The site on this Variovorax DUF1488 family protein poses a problem of mixed chemistry. Its strands present hydrophobic side chains alongside polar backbone groups, with arginines and aspartates close by, so a partner has to cover nonpolar surface while accommodating charges of both signs. The binder here is an 88-residue minibinder that meets the site with two helices and the loop between them.

Target sequence: MTEAIYCFDTATVRFAIYPDGPEGDRVVAEISEDPLRDLFGADGGGDTLVAAYQAHRATIDALALERHHEAPCHPVLLETHDFEMAGAHAD

Starting binder: HINRRRFREVLRRLFSNFRRAPSLDPEDFTDRELFAIVRAYLREHGVTGVPDVVLARGAAQIRRILAGEETDVERAVRDVDRALRRAA

This is the structural model for those sequences.
Amino acid sequence: MTEAIYCFDTATVRFAIYPDGPEGDRVVAEISEDPLRDLFGADGGGDTLVAAYQAHRATIDALALERHHEAPCHPVLLETHDFEMAGAHAD
Amino acid sequence: HINRRRFREVLRRLFSNFRRAPSLDPEDFTDRELFAIVRAYLREHGVTGVPDVVLARGAAQIRRILAGEETDVERAVRDVDRALRRAA
């Protein structure tokens, strides 16, 4: 099941998180194709990037939520370096 | 010279991706982003040369799917395919 969309213009996968739980406000976040390829095994086009996000959704969403809490007024865009401190990469 | 069967197949897959992404809303995308998504997805799957007016029609159908105004992927595909036939 696909729950995210690959955005060609920004080379990111776009998804939603719920900082205040499922009944609260929805926040849009993005993850760059780089960590999806480098850490989460994406090896093709946009469909493979979305699949990599979905396969590691728990890890990626948790980090996006953490970044949102740290800076609620800034868009969340996850890059490879965001996963290095947390030790959250799938490899 | 566009392969119409492949065009419909690729659109069906793209529109299904948006139909299955209920956490995203039409407000999460600009018209420019949706246009680019349609064009890039078609090109990634081997469909090029689609007129801009047809790509824009595809983007409009995605917006309707995100808004819940269109729930039938096959109907959306037929609408865009009809636009391609008229542009050819």
């Amino acid at each position: 099941m696909t729950e995210a969309i690959y955005c060609f213009d920004t080379a990111t996968v776009r998804f939603a998180i719920y900082p205040d739980g499922p009944e609260g406000d929805r926040v849009v976040a993005e993850i760059s194709e780089d960590p999806l390829r480098d850490l989460f095994g994406a090896d093709g086009g946009g469909d493979t990037l979305v699949a990599a996000y979905q396969a590691h959704r728990a890890t990626i969403d948790a980090l996006a939520l953490e970044r949102h809490h740290e800076a609620p007024c800034h868009p969340v865009l996850l890059e490879t370096h965001d996963f290095e401190m947390a030790g959250a990469h799938a490899d | 010279h566009i392969n119409r069967r492949r065009f419909r197949e690729v659109l069906r897959r793209l529109f299904s991706n948006f139909r299955r992404a209920p956490s995203l809303d039409p407000e999460d995308f600009t018209d420019r982003e949706l246009f680019a998504i349609v064009r890039a997805y078609l090109r990634e799957h081997g469909v090029t040369g689609v007129p801009d007016v047809v790509l824009a029609r595809g983007a409009a159908q995605i917006r309707r799917i995100l808004a819940g105004e269109e729930t039938d992927v096959e109907r959306a595909v037929r609408d865009v395919d009809r636009a391609l036939r008229r542009a050819a």

All structures and effects come from a prediction model and may not reflect real binding. Each mutant is made from the template, the best design so far, and every change is in the binder.

L24Q alters a loop leucine that rests against target I5 and F15. Relative to the template, it is predicted to bind far worse. No reliable bound arrangement emerges, but a polar amide is probably a poor match for these hydrophobic strand residues.

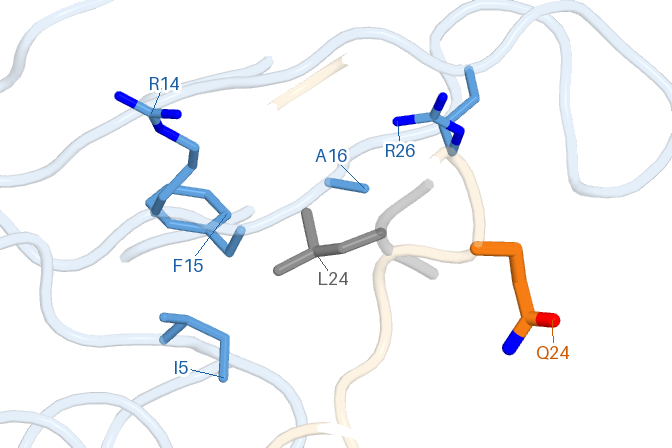
L24Q laid onto the template's pose near target I5, R14 and F15, with the old side chain gray, the new one orange and target residues blue. Throughout, dashed lines are the polar contacts of just the one model drawn; the text follows the consensus of the predictions, so the two can differ.

A36L enlarges a helix 2 alanine that only grazes target F8 and D9. Engineered into the template, it loosens predicted binding. The mutant cannot be placed with confidence, and the gap may simply be too narrow for leucine.

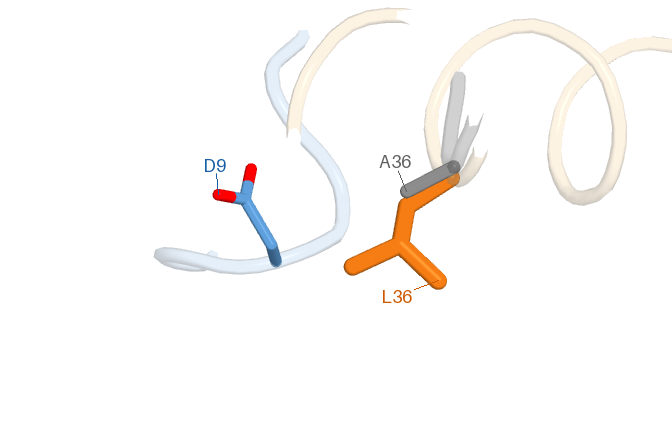
A36L beside target D9.

D28R reverses the charge of a loop aspartate that forms a salt bridge with target R26 and a backbone hydrogen bond to target R14. The thing to know is that it greatly weakens the modelled interaction. Its new contacts are uncertain, though repulsion from R26 is a likely cause.

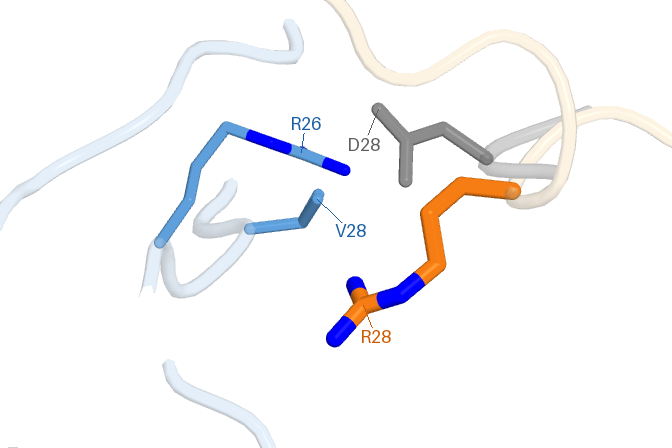
D28R laid onto the template's pose, with target R26 and V28.

I37N puts an amide in place of a helix 2 isoleucine lying against target C7. Predicted affinity is greatly improved, and this mutant becomes the template. N37 hydrogen bonds to the backbone of target Y6 and leans on F8, which suggests that satisfying the strand backbone is worth more here than hydrophobic cover. Elsewhere, binder N17 gains a hydrogen bond to target D47 as binder H45 loses its own, and binder L24 and Y41 add contacts with target R14 and F8, respectively.

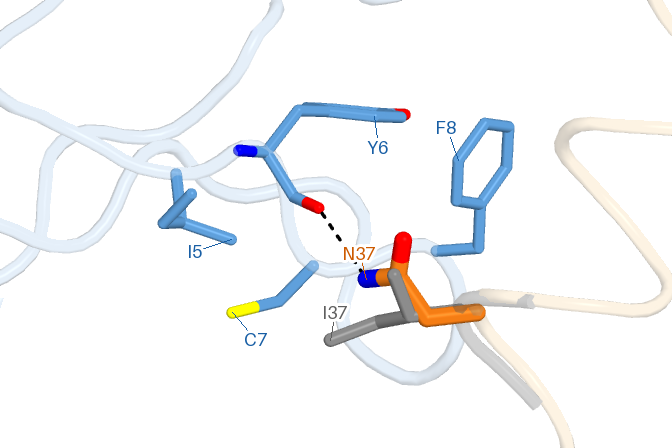
I37N with target I5, Y6, C7 and F8.

D28E lengthens the loop aspartate, which now touches target V28 as well as R14 and R26. The mutant's computed affinity is much lower than the template's, and its position on the target is unresolved. Since glutamate keeps the charge, the site appears to depend on aspartate's shorter reach too.

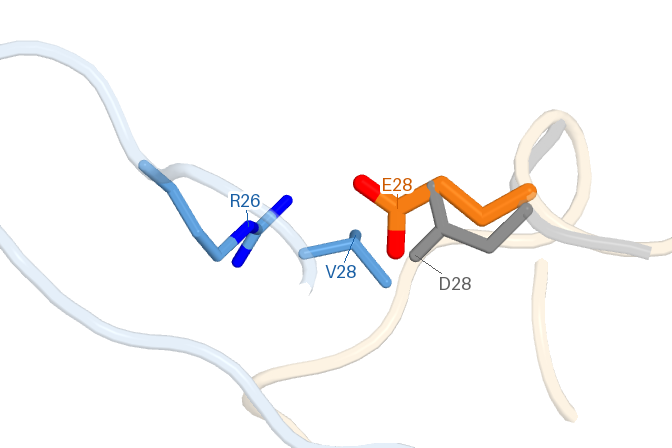
D28E with target R26 and V28.

D25P replaces another loop aspartate paired with target R26. Compared with the template, it is expected to bind far worse. P25 and binder L24 both settle against target V28, while R26 loses its salt bridges to both binder positions 25 and 28. Proline may reshape the loop and so disturb its neighbours.

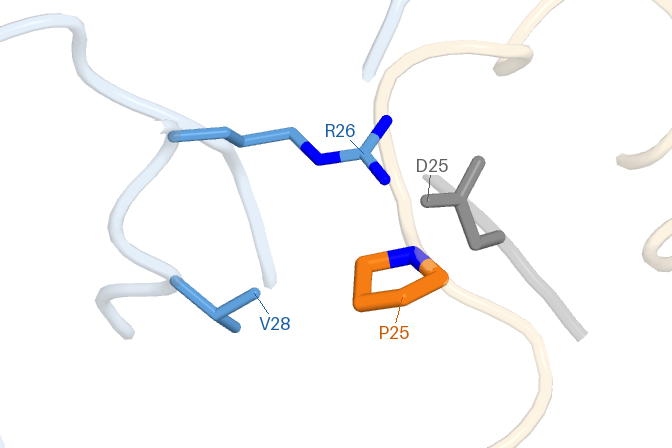
D25P with target R26 and V28.

E44I changes a helix 2 glutamate that contacts target F8 and G45 and hydrogen bonds to the backbone of G46. Built into the template, it sharply loosens modelled binding. There is no dependable pose to inspect, but isoleucine offers that backbone neither a charge nor an acceptor, which may account for the loss.

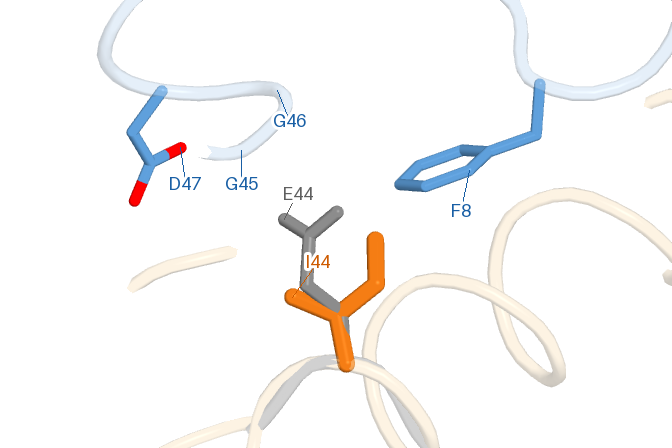
E44I laid onto the template's pose, with target F8, G45, G46 and D47.

S23V replaces a loop serine that hydrogen bonds to target Y18 and, through its backbone, to target R26. The change greatly weakens the predicted interaction. V23 keeps the backbone bond and sits against target A16 and Y18, so the added nonpolar contact apparently cannot make up for the missing hydroxyl.

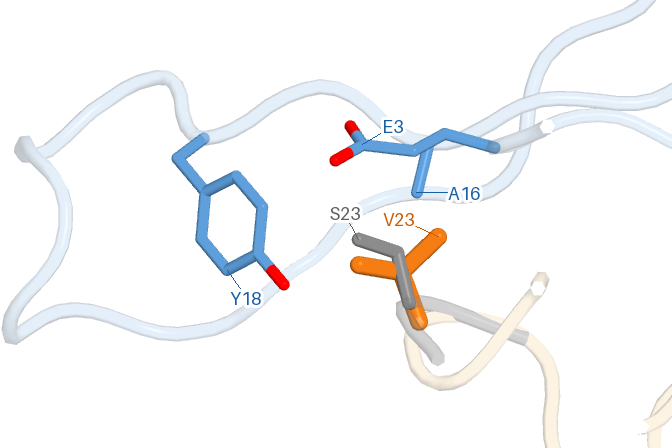
S23V with target E3, A16 and Y18.

L24W enlarges the leucine now nestled among target A4, I5, R14 and F15. Computed affinity is much diminished versus the template, and no convincing complex forms in the model. Taken with L24Q, this suggests a pocket that selects for both nonpolar character and moderate size.

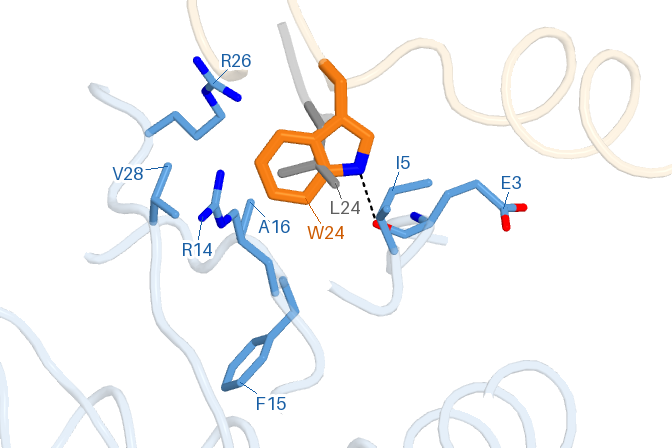
L24W among target residues including I5, R14, F15 and A16.

N17V removes the helix 1 amide that hydrogen bonds to target D47. Against the template, predicted affinity is far lower. The new contacts cannot be trusted, but valine's inability to donate a side-chain hydrogen bond to the carboxylate is a plausible reason.

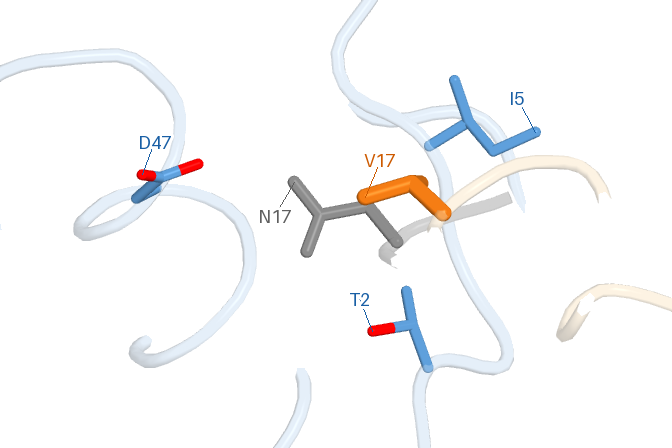
N17V with target T2, I5 and D47.

R20G strips the side chain from a helix 1 arginine that only brushes target M1, T2 and E3. Relative to the template, it is predicted to bind better, and the change is carried forward. G20 remains in marginal contact with M1 and E3, so the contacts do not explain the gain. Glycine might ease the turn from helix into loop.

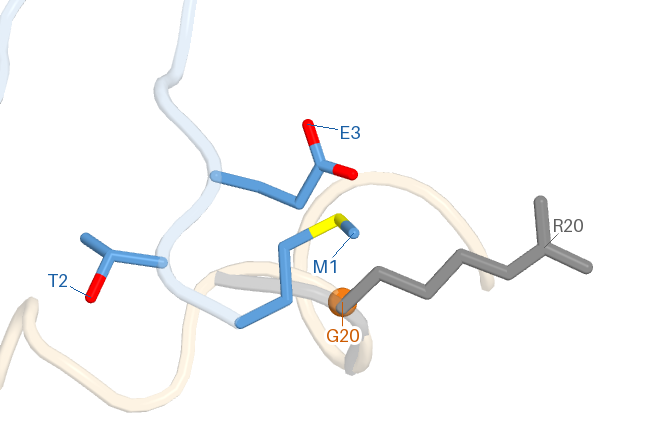
R20G with target M1, T2 and E3.

N37L replaces the asparagine that, in this template, hydrogen bonds to the backbones of target Y6 and F8 while resting against F8. Introducing it loosens predicted binding severely and leaves the pose uncertain. Leucine is close to asparagine in size but, like the original isoleucine, has no polar group, which points to the hydrogen bonds as the asset here.

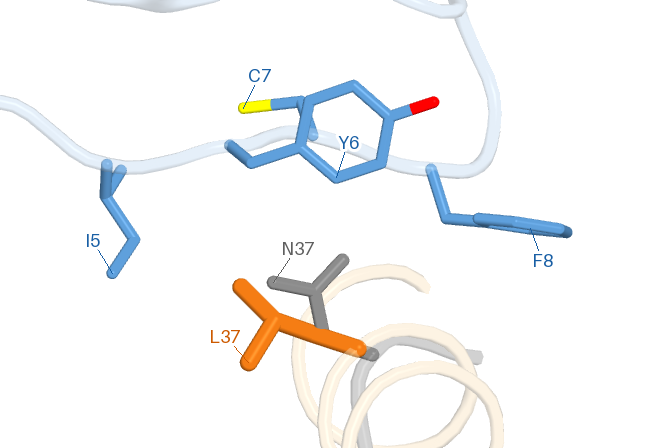
N37L with target I5, Y6, C7 and F8.

Y41K changes a helix 2 tyrosine that lies against target F8 and D47 and hydrogen bonds to the latter. It greatly weakens the computed interaction, with no well-defined placement. Lysine could in principle pair with D47, but it probably cannot replace a broad ring carrying a firmly positioned hydroxyl.

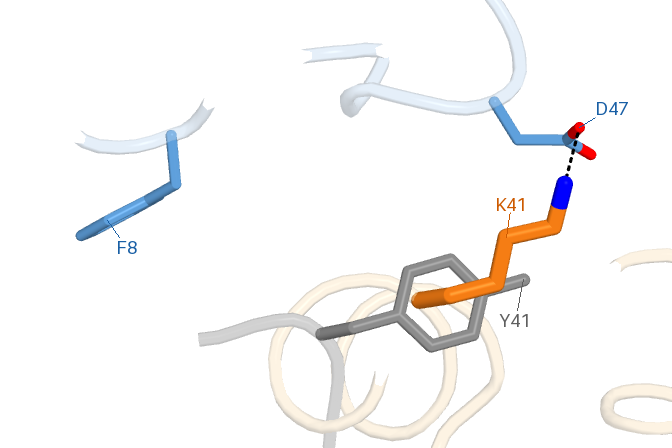
Y41K with target F8 and D47.

D25T puts a small neutral residue in place of the aspartate salt-bridged to target R26. Predicted affinity is about retained, and the template keeps D25. T25 hydrogen bonds to R26 instead. The charge thus seems dispensable, and the cost of proline more likely came from loop geometry or from having no polar contact at all.

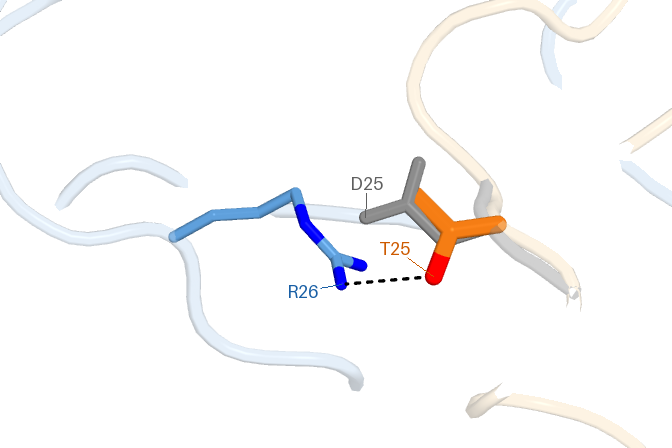
D25T beside target R26.

E44Q neutralizes the glutamate that meets target F8, G45 and the G46 backbone. The mutant's modelled affinity is much lower than the template's. Q44 makes the same contacts, hydrogen bond included, so they do not explain the drop. One reading that also fits E44I is that a negative charge suits the start of the target helix at G46, where backbone NH groups tend to be exposed.

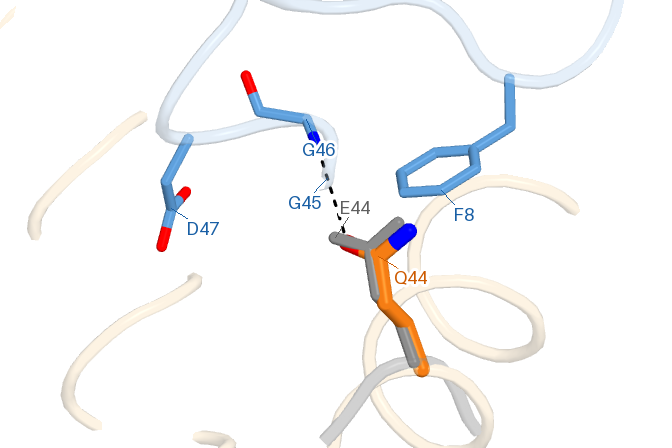
E44Q with target F8, G45, G46 and D47.

E33R reverses the charge of a helix 2 glutamate paired with target R14. It is expected to bind far worse than the template. The model settles on no clear arrangement, and the likely cause is that a salt bridge gives way to repulsion between arginines.

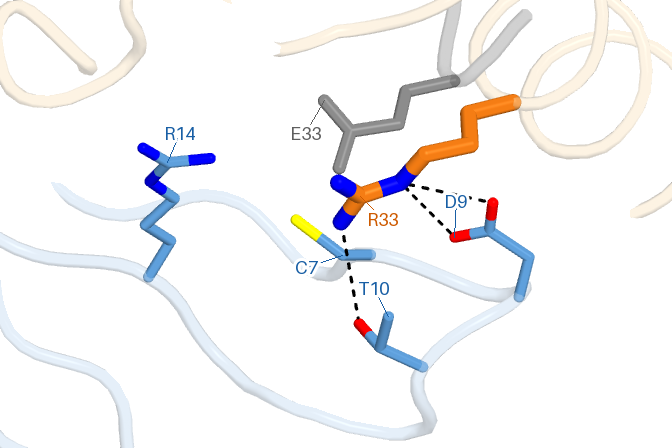
E33R with target C7, D9, T10 and R14.

P22W replaces a loop proline that has no consistent contact with the target. Engineered into the template, it roughly preserves predicted binding, and it is not carried forward. W22 finds no steady partner either, which may explain the tolerance. Binder A21 gains a backbone-to-backbone hydrogen bond with target T2, while binder N37 loses its bond to the backbone of target F8.

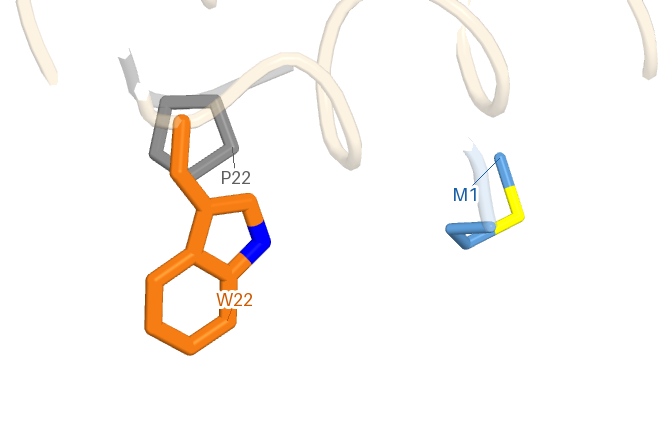
P22W with target M1.

A40G removes a helix 2 methyl group that presses against target F8. The change strengthens the predicted interaction and is kept. G40 has little contact with F8, while binder A36 now rests on target D9. Glycine usually destabilizes a helix, but here the lost bulk may let helix 2 sit closer.

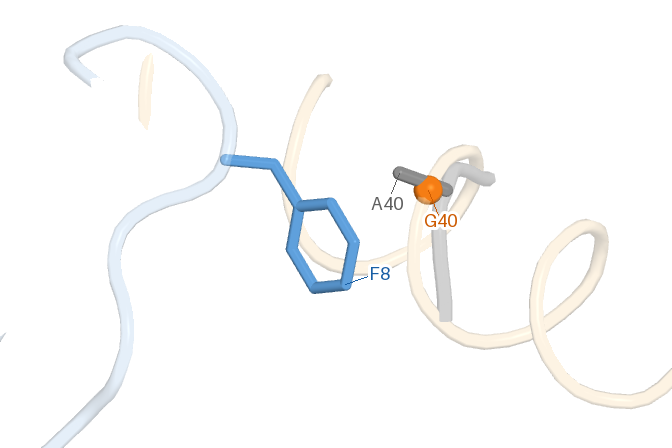
A40G beside target F8.

The best design of the series is R20G+I37N+A40G. It is predicted to bind far better than the start, with a confidently modelled interface.

Final binder: HINRRRFREVLRRLFSNFRGAPSLDPEDFTDRELFANVRGYLREHGVTGVPDVVLARGAAQIRRILAGEETDVERAVRDVDRALRRAA

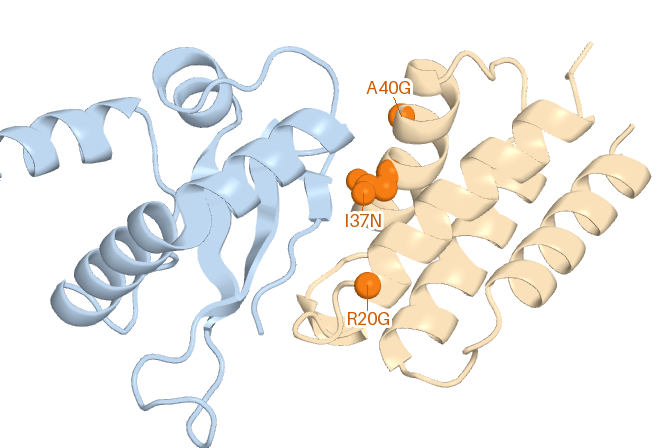
The whole final complex, with the target pale blue, the binder pale orange and the changes R20G+I37N+A40G as orange spheres.

The predictions favor a binder whose loop combines a fitted hydrophobic anchor with short polar side chains. Binder L24 covers target I5 and F15, with binder F18, A21 and F29 also gathered around I5. Binder S23 supplies a hydroxyl to target Y18, and binder D28 a short carboxylate to target R26. Binder position 25 accepts aspartate or threonine, and position 22 tolerates proline or tryptophan.

On the binder's helices, they favor an amide at 37 for the backbone of target Y6 and F8, an amide at 17 for target D47, and tyrosine at 41 for both F8 and D47. Glutamate is preferred at 33, facing target R14, and at 44, facing the backbone of target G46. Small residues do best at binder positions 20, 36 and 40. The changes to avoid in the binder are positive charge at 28, 33 or 41, a longer acid at 28, proline at 25, a polar or oversized residue at 24, loss of charge at 44, and aliphatic replacements for the hydrogen-bonding side chains at 17, 23 and 37.